# Fitting a helical minibinder to a Legionella isomerase

The surface this binder covers is formed mainly by two helical stretches of 5-carboxymethyl-2-hydroxymuconate Delta-isomerase from Legionella. Leucine, valine, alanine and proline side chains make a nonpolar patch there, with polar and charged residues alongside. The binder, 64 residues long, lays two helices across it.

Target sequence: MPQLLLEYSANVIEKDKVTAVFPLLHAVLSQDLPAQLGNCKSRAVECKDYYIADGQPQQAFILVNLTILAGRSEETLQKVGEKLMAVLRQHFSASLNKLQLQIFLEIDVLEKRYFKITSAEPELKL

Starting binder sequence: NMIEYLEELIDMLNDVIYELMDILEATDDAEVRKALFDIIMDIIYFMQELREELRKEEEQEAQQ

Backbone model:
Amino acid sequence: MPQLLLEYSANVIEKDKVTAVFPLLHAVLSQDLPAQLGNCKSRAVECKDYYIADGQPQQAFILVNLTILAGRSEETLQKVGEKLMAVLRQHFSASLNKLQLQIFLEIDVLEKRYFKITSAEPELKL
Amino acid sequence: NMIEYLEELIDMLNDVIYELMDILEATDDAEVRKALFDIIMDIIYFMQELREELRKEEEQEAQQ
Repeated sequence: MPQLLLEYSANVIEKDKVTAVFPLLHAVLSQDLPAQLGNCKSRAVECKDYYIADGQPQQAFILVNLTILAGRSEETLQKVGEKLMAVLRQHFSASLNKLQLQIFLEIDVLEKRYFKITSAEPELKL
Repeated sequence: NMIEYLEELIDMLNDVIYELMDILEATDDAEVRKALFDIIMDIIYFMQELREELRKEEEQEAQQ
């Protein structure tokens, strides 16, 4: 961990370059949490079926969920969140200007029960 | 005019961000990566200021 999920409504203008945001989001996580870059994983999901408020077609959303292990201070998480939002604001500026876009960031902290296996580093020893 | 200059500057800075991101992804040195990251974030914050100034200029022109 960290793990990012970016869900977006299909009317987002930048839909052909959504994943281009991830390298800089990973740079924020590796520099400021900090986290090991090799542990950062991201995915994007286009939401083709969605409904926002009263259903007007210019309404759009981007929901970003960051999941991390415990151990960071609230001050660190606040600063990381602000930088992630600045990156997202810049990347999706066309949708922010031309649509009624809302961008959300949620940070979930896992306290326990995290398991991992890698092809190069078995975590399970008997 | 000022609107055109701001728009051109914002477009140029956006291109610079992408070029710096490409260099960052290719760089393994931690101090160089940090320096590139700090520069990219400074540019992002500066572009937010430029977009706000552009909005003010567009509002002034629309009121004429």

At the outset, binder helix 1 places M21 on target L24 and E25 on target P23, while its N14 and I17 meet target Q90. On binder helix 2, F37, I40, M41, I44 and Y45 cover the patch around target L24, A27, V28, A86 and V87. Farther along that helix, Q48 and R51 reach target R89 and S93, respectively.

All structures and binding effects described here are computed predictions, with no experimental measurement behind them. Each variant is built on the running best, initially the starting design, and compared with it. Substitutions always refer to the binder.

## Variant 1: L24V, I40W and M47Q

With L24V, I40W and M47Q, the modelled interaction gets weaker. Binder I40 touches target L24, whereas tryptophan also spreads over target A27, V28 and V87. The other substitutions remove faint contacts, from binder position 24 to target A27 and from position 47 to target Q90.

The binder also adopts a different pose, so the bulky ring may gain its contacts by displacing the helices, although its effect is not isolated. The starting design remains the running best.

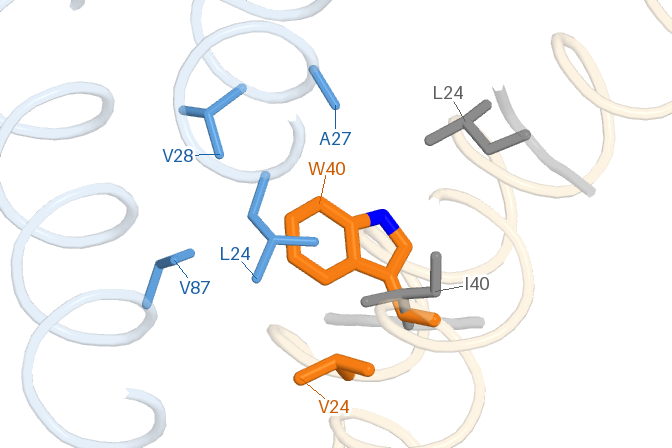
I40W and L24V with target L24, A27, V28 and V87; in the close-ups, old side chains are gray, new ones orange and target residues blue. These views use one predicted model apiece and draw its polar contacts as dashes; the text goes by what most predictions agree on, which may be fewer bonds.

## Variant 2: I17K and E25Y

The pair I17K and E25Y is predicted to be neutral. On helix 1, lysine replaces isoleucine's packing against target Q90 with a hydrogen bond. Tyrosine keeps the contact with target P23 and adds a hydrogen bond to the backbone of target L24. Such bonds may bring little net gain because the groups involved must first give up bonds to water. Neither substitution is kept.

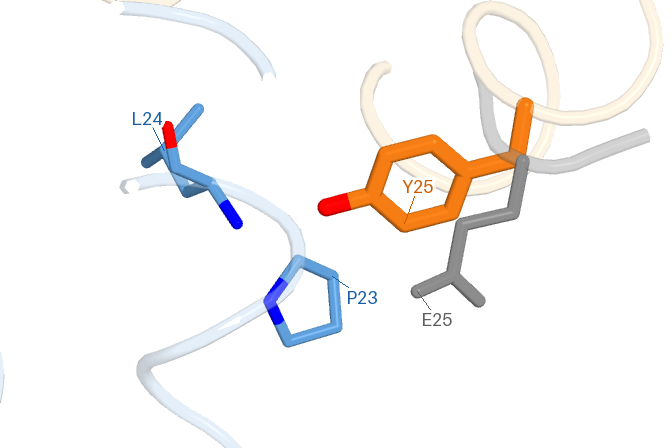
E25Y beside target P23 and L24.

## Variant 3: N14D and M41H

Combining N14D with M41H makes predicted affinity decrease sharply. In the running best, binder N14 hydrogen-bonds to target Q90, and binder M41 lies against target K83 and V87. The variant cannot be placed reliably on the target, so its contacts are unknown.

Histidine is more polar and less flexible than methionine and plausibly suits that patch poorly, while aspartate turns a neutral amide into a charge. Either could be responsible, and both are dropped.

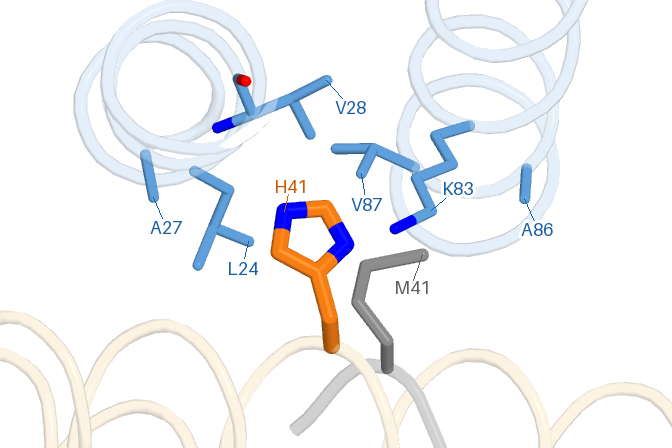
M41H with the surrounding target residues, including K83, A86 and V87.

## Variant 4: I44K and Y45R

Together, I44K and Y45R are predicted to be strongly deleterious. Binder I44 sits in the middle of helix 2 against target A86, V87 and Q90, and its neighbor Y45 also covers target A86. No trustworthy binding arrangement emerges after the change. A likely reason is the cost of pulling two positive charges out of water onto a largely nonpolar surface. The running best is unchanged.

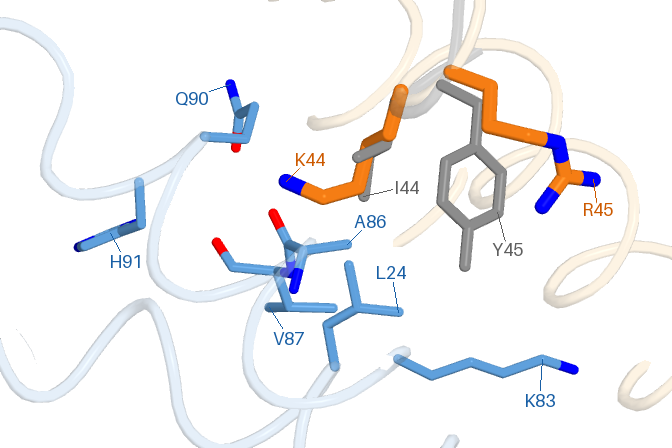
I44K and Y45R, laid onto the earlier design's pose, near target A86, V87 and Q90.

## Variant 5: L24W and E25Q

With L24W and E25Q, the modelled interaction gets stronger. The binder's leucine at position 24 only grazes target A27, but tryptophan rests against it and reaches target L37 too. Meanwhile, glutamine at position 25 has less contact with target P23 than glutamate does, and binder I40 loses its contact with target L24.

The large indole ring plausibly covers nonpolar surface beyond leucine's reach, although a contribution from removing the glutamate's charge cannot be excluded. Both substitutions enter the running best.

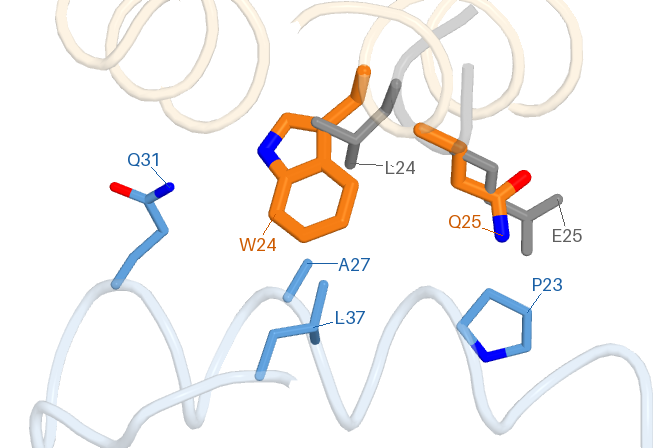
L24W and E25Q with target P23, A27, Q31 and L37.

## Variant 6: M21L

On its own, M21L is predicted to be beneficial. In the running best, this helix 1 methionine touches target P23, L24 and A27, and leucine retains P23 and L24. One turn away, binder Y18 now settles against target A20 and L24 and hydrogen-bonds to the A20 backbone.

Leucine is shorter and less flexible but still hydrophobic, and it may let this part of the helix seat better. The benefit of a substitution can therefore lie partly in what its neighbors do. M21L is carried forward.

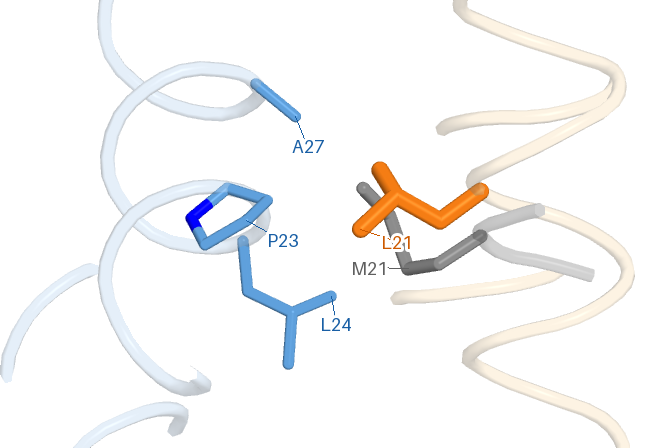
M21L beside target P23, L24 and A27.

## Variant 7: R55K

R55K leaves predicted affinity about where it is. The arginine, far along helix 2, only brushes target N97, and lysine finds no lasting partner. Exchanging one positive side chain for another at the rim seems to matter little, and the running best keeps arginine.

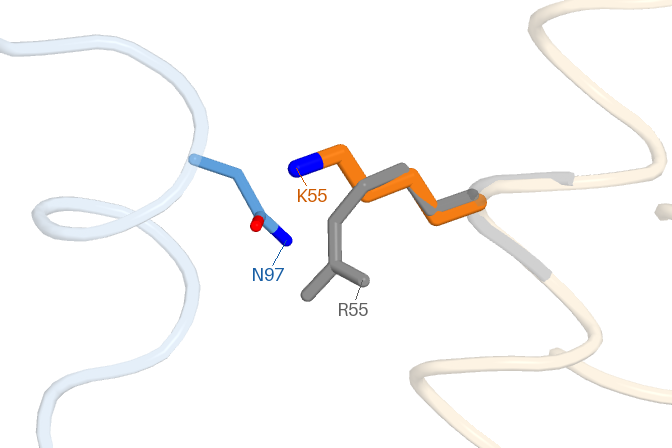
R55K near target N97.

## Variant 8: L21V, F37Y and R55Y

The combination of L21V, F37Y and R55Y is expected to hurt badly. Valine still touches target P23 and L24. Tyrosine at position 37 keeps phenylalanine's contacts with target A27, V28, Q31 and D32 and adds a hydrogen bond to D32, while position 55 loses its faint contact with target N97.

Elsewhere, binder I17 leaves target L24, and binder Y18 transfers its packing and hydrogen bonding from target A20 to target H91. This suggests a less favorable seating of helix 1, but the contacts do not clearly explain so large a loss. All three are discarded.

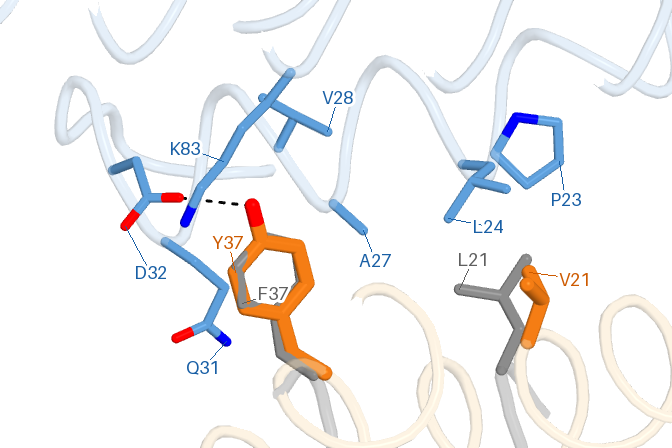
F37Y and L21V with target P23, L24, A27, V28, Q31, D32 and K83.

## Variant 9: R33L, F37I and Q48L

When R33L, F37I and Q48L are introduced, predicted affinity decreases steeply. All three lie on helix 2, where R33 skims target S30, Q31 and L37, F37 covers the patch around target V28, and Q48 leans on target R89.

The variant has no dependable placement from which to read new contacts. Isoleucine may be a poor substitute for a broad, flat ring, but the two new leucines at formerly polar positions could also matter. None is retained.

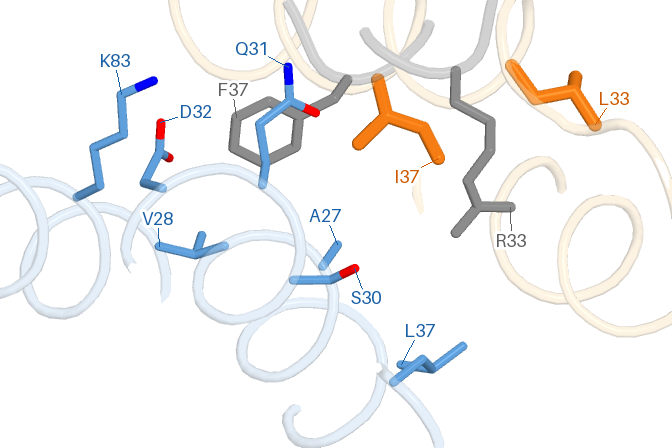
F37I and R33L near target A27, V28, S30, Q31, D32 and L37.

## Variant 10: L21E

The single substitution L21E is predicted to be very harmful. Leucine fits against target P23 and L24, whereas glutamate scarcely reaches the latter. The binder shifts: its Y18 loses target A20, its I17 moves from target L24 to Q90, and its W24 picks up target P23 and L24.

Proline and leucine side chains offer nothing to compensate a buried carboxylate, which probably explains the rearrangement. Leucine stays at binder position 21.

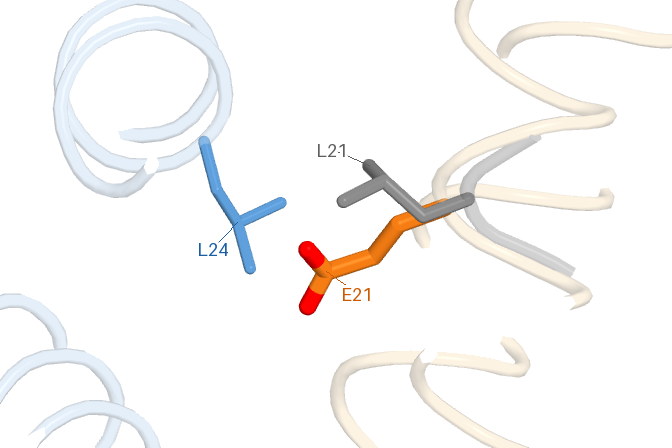
L21E beside target L24, with the old binder laid onto the new pose.

## Variant 11: Y18F, W24I and I44H

Y18F, W24I and I44H make the modelled interaction much weaker, and no binding pose can be assigned with confidence. Phenylalanine lacks the hydroxyl with which binder Y18 can bond to the backbone of target A20. Isoleucine is unlikely to span target A27, S30, Q31 and L37 as binder W24 now does. Histidine puts a polar ring where binder I44 meets target A86. Any of these could contribute, and the running best stands.

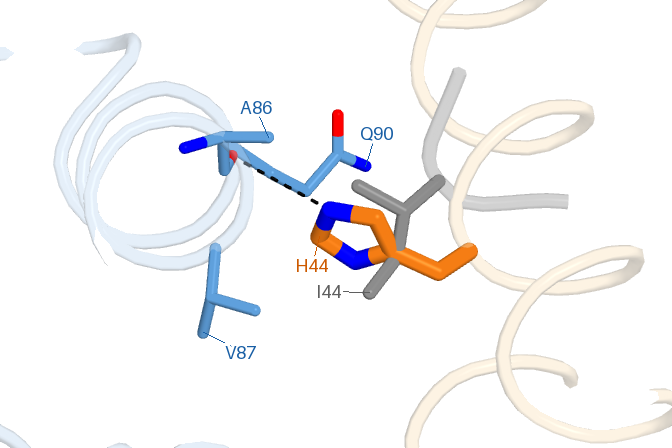
I44H with target A86, V87 and Q90.

## Variant 12: Q48N, R51N and R55K

With Q48N, R51N and R55K, predicted affinity increases. Asparagine at position 48 keeps glutamine's contact with target R89, adds one with target Q90, and hydrogen-bonds to the backbone of target A86 and Q90. At position 51, asparagine gives up arginine's hydrogen bonds to target Q90 and S93 but stays against S93. Position 55 remains in marginal contact with target N97.

Nearby, binder E52 gains a salt bridge with target R89, and binder I44 regains contact with target V87. Shorter side chains may let helix 2 nestle closer. Since R55K alone is predicted to be neutral, the asparagines are the likelier cause. All three join the running best.

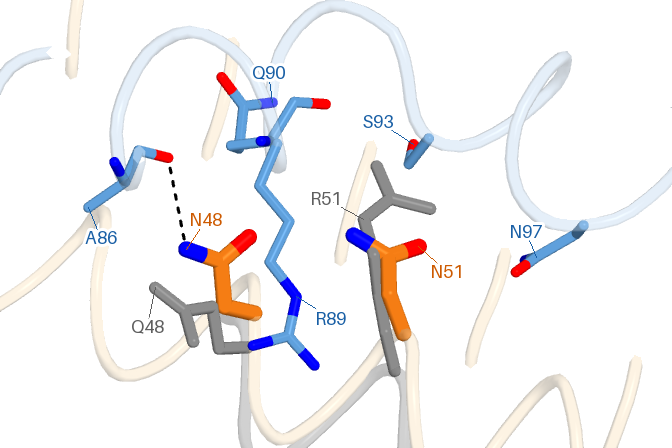
Q48N and R51N with target A86, R89, Q90, S93 and N97.

## Variant 13: M47S

M47S is predicted to be harmless, with no clear gain. Methionine rests on target Q90, which the small serine hardly reaches. Binder N14 forms a hydrogen bond to that same glutamine, perhaps offsetting the lost packing. The running best retains methionine.

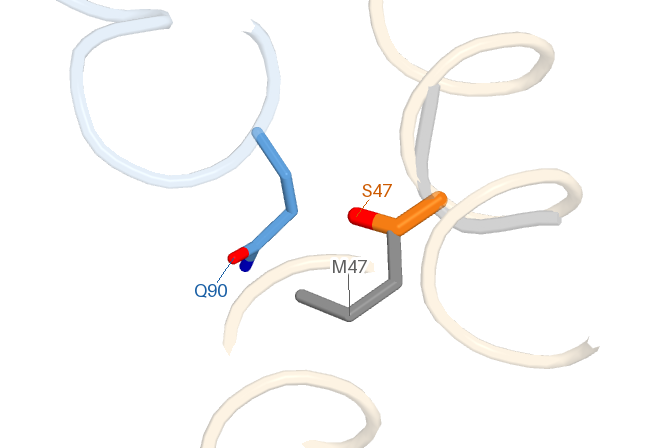
M47S beside target Q90.

## Variant 14: I23M, A30K and R33K

The set I23M, A30K and R33K is expected neither to help nor to hurt. Binder positions 23 and 30 have no persistent contact before or after. At position 33, light contact with target S30, Q31 and L37 narrows to Q31 alone. The main interface appears undisturbed, and the set is not adopted.

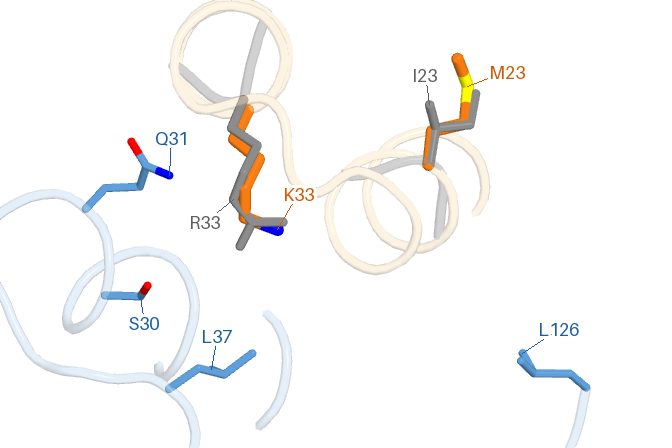
R33K and I23M with target S30, Q31, L37 and L126.

## Variant 15: V32E

After V32E, the modelled interaction is about as strong as before. Neither side chain at this helix 2 position engages the target. In contrast to L21E, the new charge can presumably remain in water. Valine is kept.

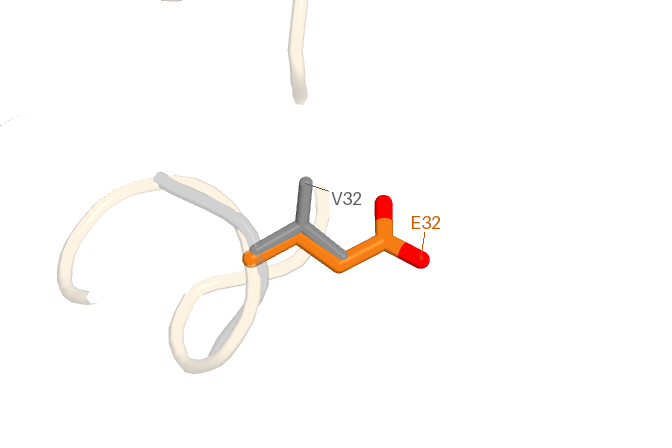
V32E, with no target residue close enough to be drawn.

## Variant 16: M12A and I17L

M12A with I17L is predicted to be neutral. Binder position 12 stays clear of the target, and at position 17 leucine touches target L24 just as isoleucine does. That contact apparently accepts either branching pattern. Neither substitution is carried forward.

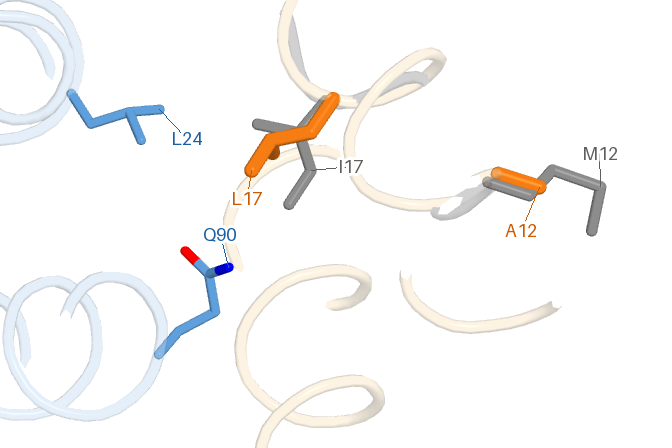
I17L and M12A with target L24 and Q90.

## Variant 17: E8G

E8G produces little change in predicted affinity. This site, early in helix 1, makes no sustained contact with either residue in place. Glycine generally destabilizes helices, but no such cost is evident in this prediction. Glutamate remains.

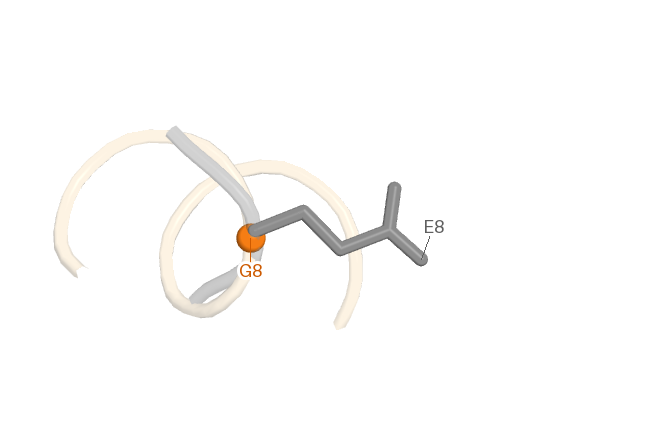
E8G, with no target residue near enough to appear.

## Variant 18: F37K

F37K is predicted to be deleterious. Phenylalanine lies across target A27, V28, Q31 and D32. Lysine keeps target A27 and Q31 and forms a salt bridge with target D32, but it loses target V28 and brings its positive charge close to target K83. Lost packing and charge repulsion plausibly outweigh the new pairing, and phenylalanine stays.

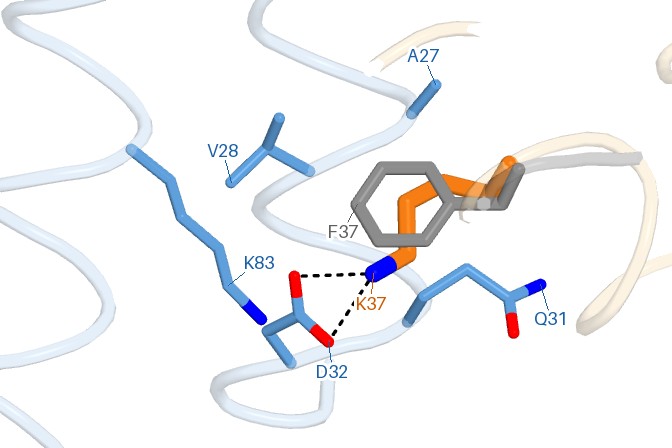
F37K with target A27, V28, Q31, D32 and K83.

## The resulting design

The overall best is variant 12, which carries M21L, L24W, E25Q, Q48N, R51N and R55K. Its modelled interaction is far stronger than that of the starting design, and its interface is predicted with confidence.

Final binder sequence: NMIEYLEELIDMLNDVIYELLDIWQATDDAEVRKALFDIIMDIIYFMNELNEELKKEEEQEAQQ

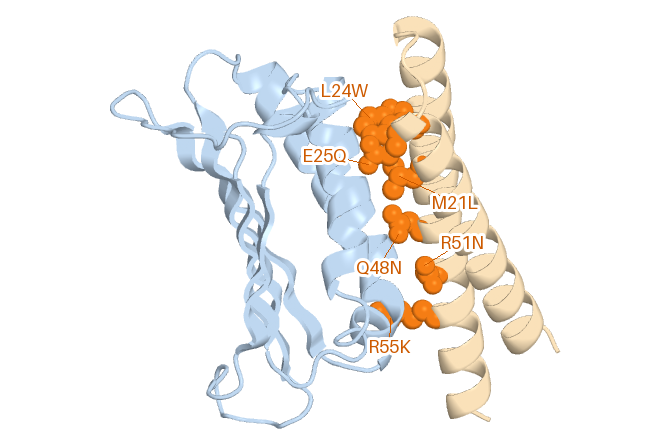
The whole final complex, with the target pale blue, the binder pale orange and side chains that differ from the start as orange spheres.

## What this target wants from a binder

On binder helix 1, the predictions favor leucine at position 21 against target P23 and L24, the preference best supported by single substitutions. They also favor tryptophan at position 24, reaching target A27 and L37, and tyrosine at position 18, bonded to the backbone of target A20, although both are tested only in combination.

On helix 2, they favor phenylalanine at position 37 over target A27 and V28. Grouped substitutions suggest keeping hydrophobic or aromatic side chains at binder positions 41, 44 and 45, around target A86 and V87. At the polar end, the favored arrangement has short amides at positions 48 and 51, with binder E52 paired to target R89. Peripheral binder positions such as 8, 12, 23, 30 and 32 appear tolerant.

The predictions argue against charged or polar replacements on the nonpolar patch and, more tentatively, against extra bulk at binder position 40. They do not favor giving up well-fitted hydrophobic packing for an added hydrogen bond or salt bridge.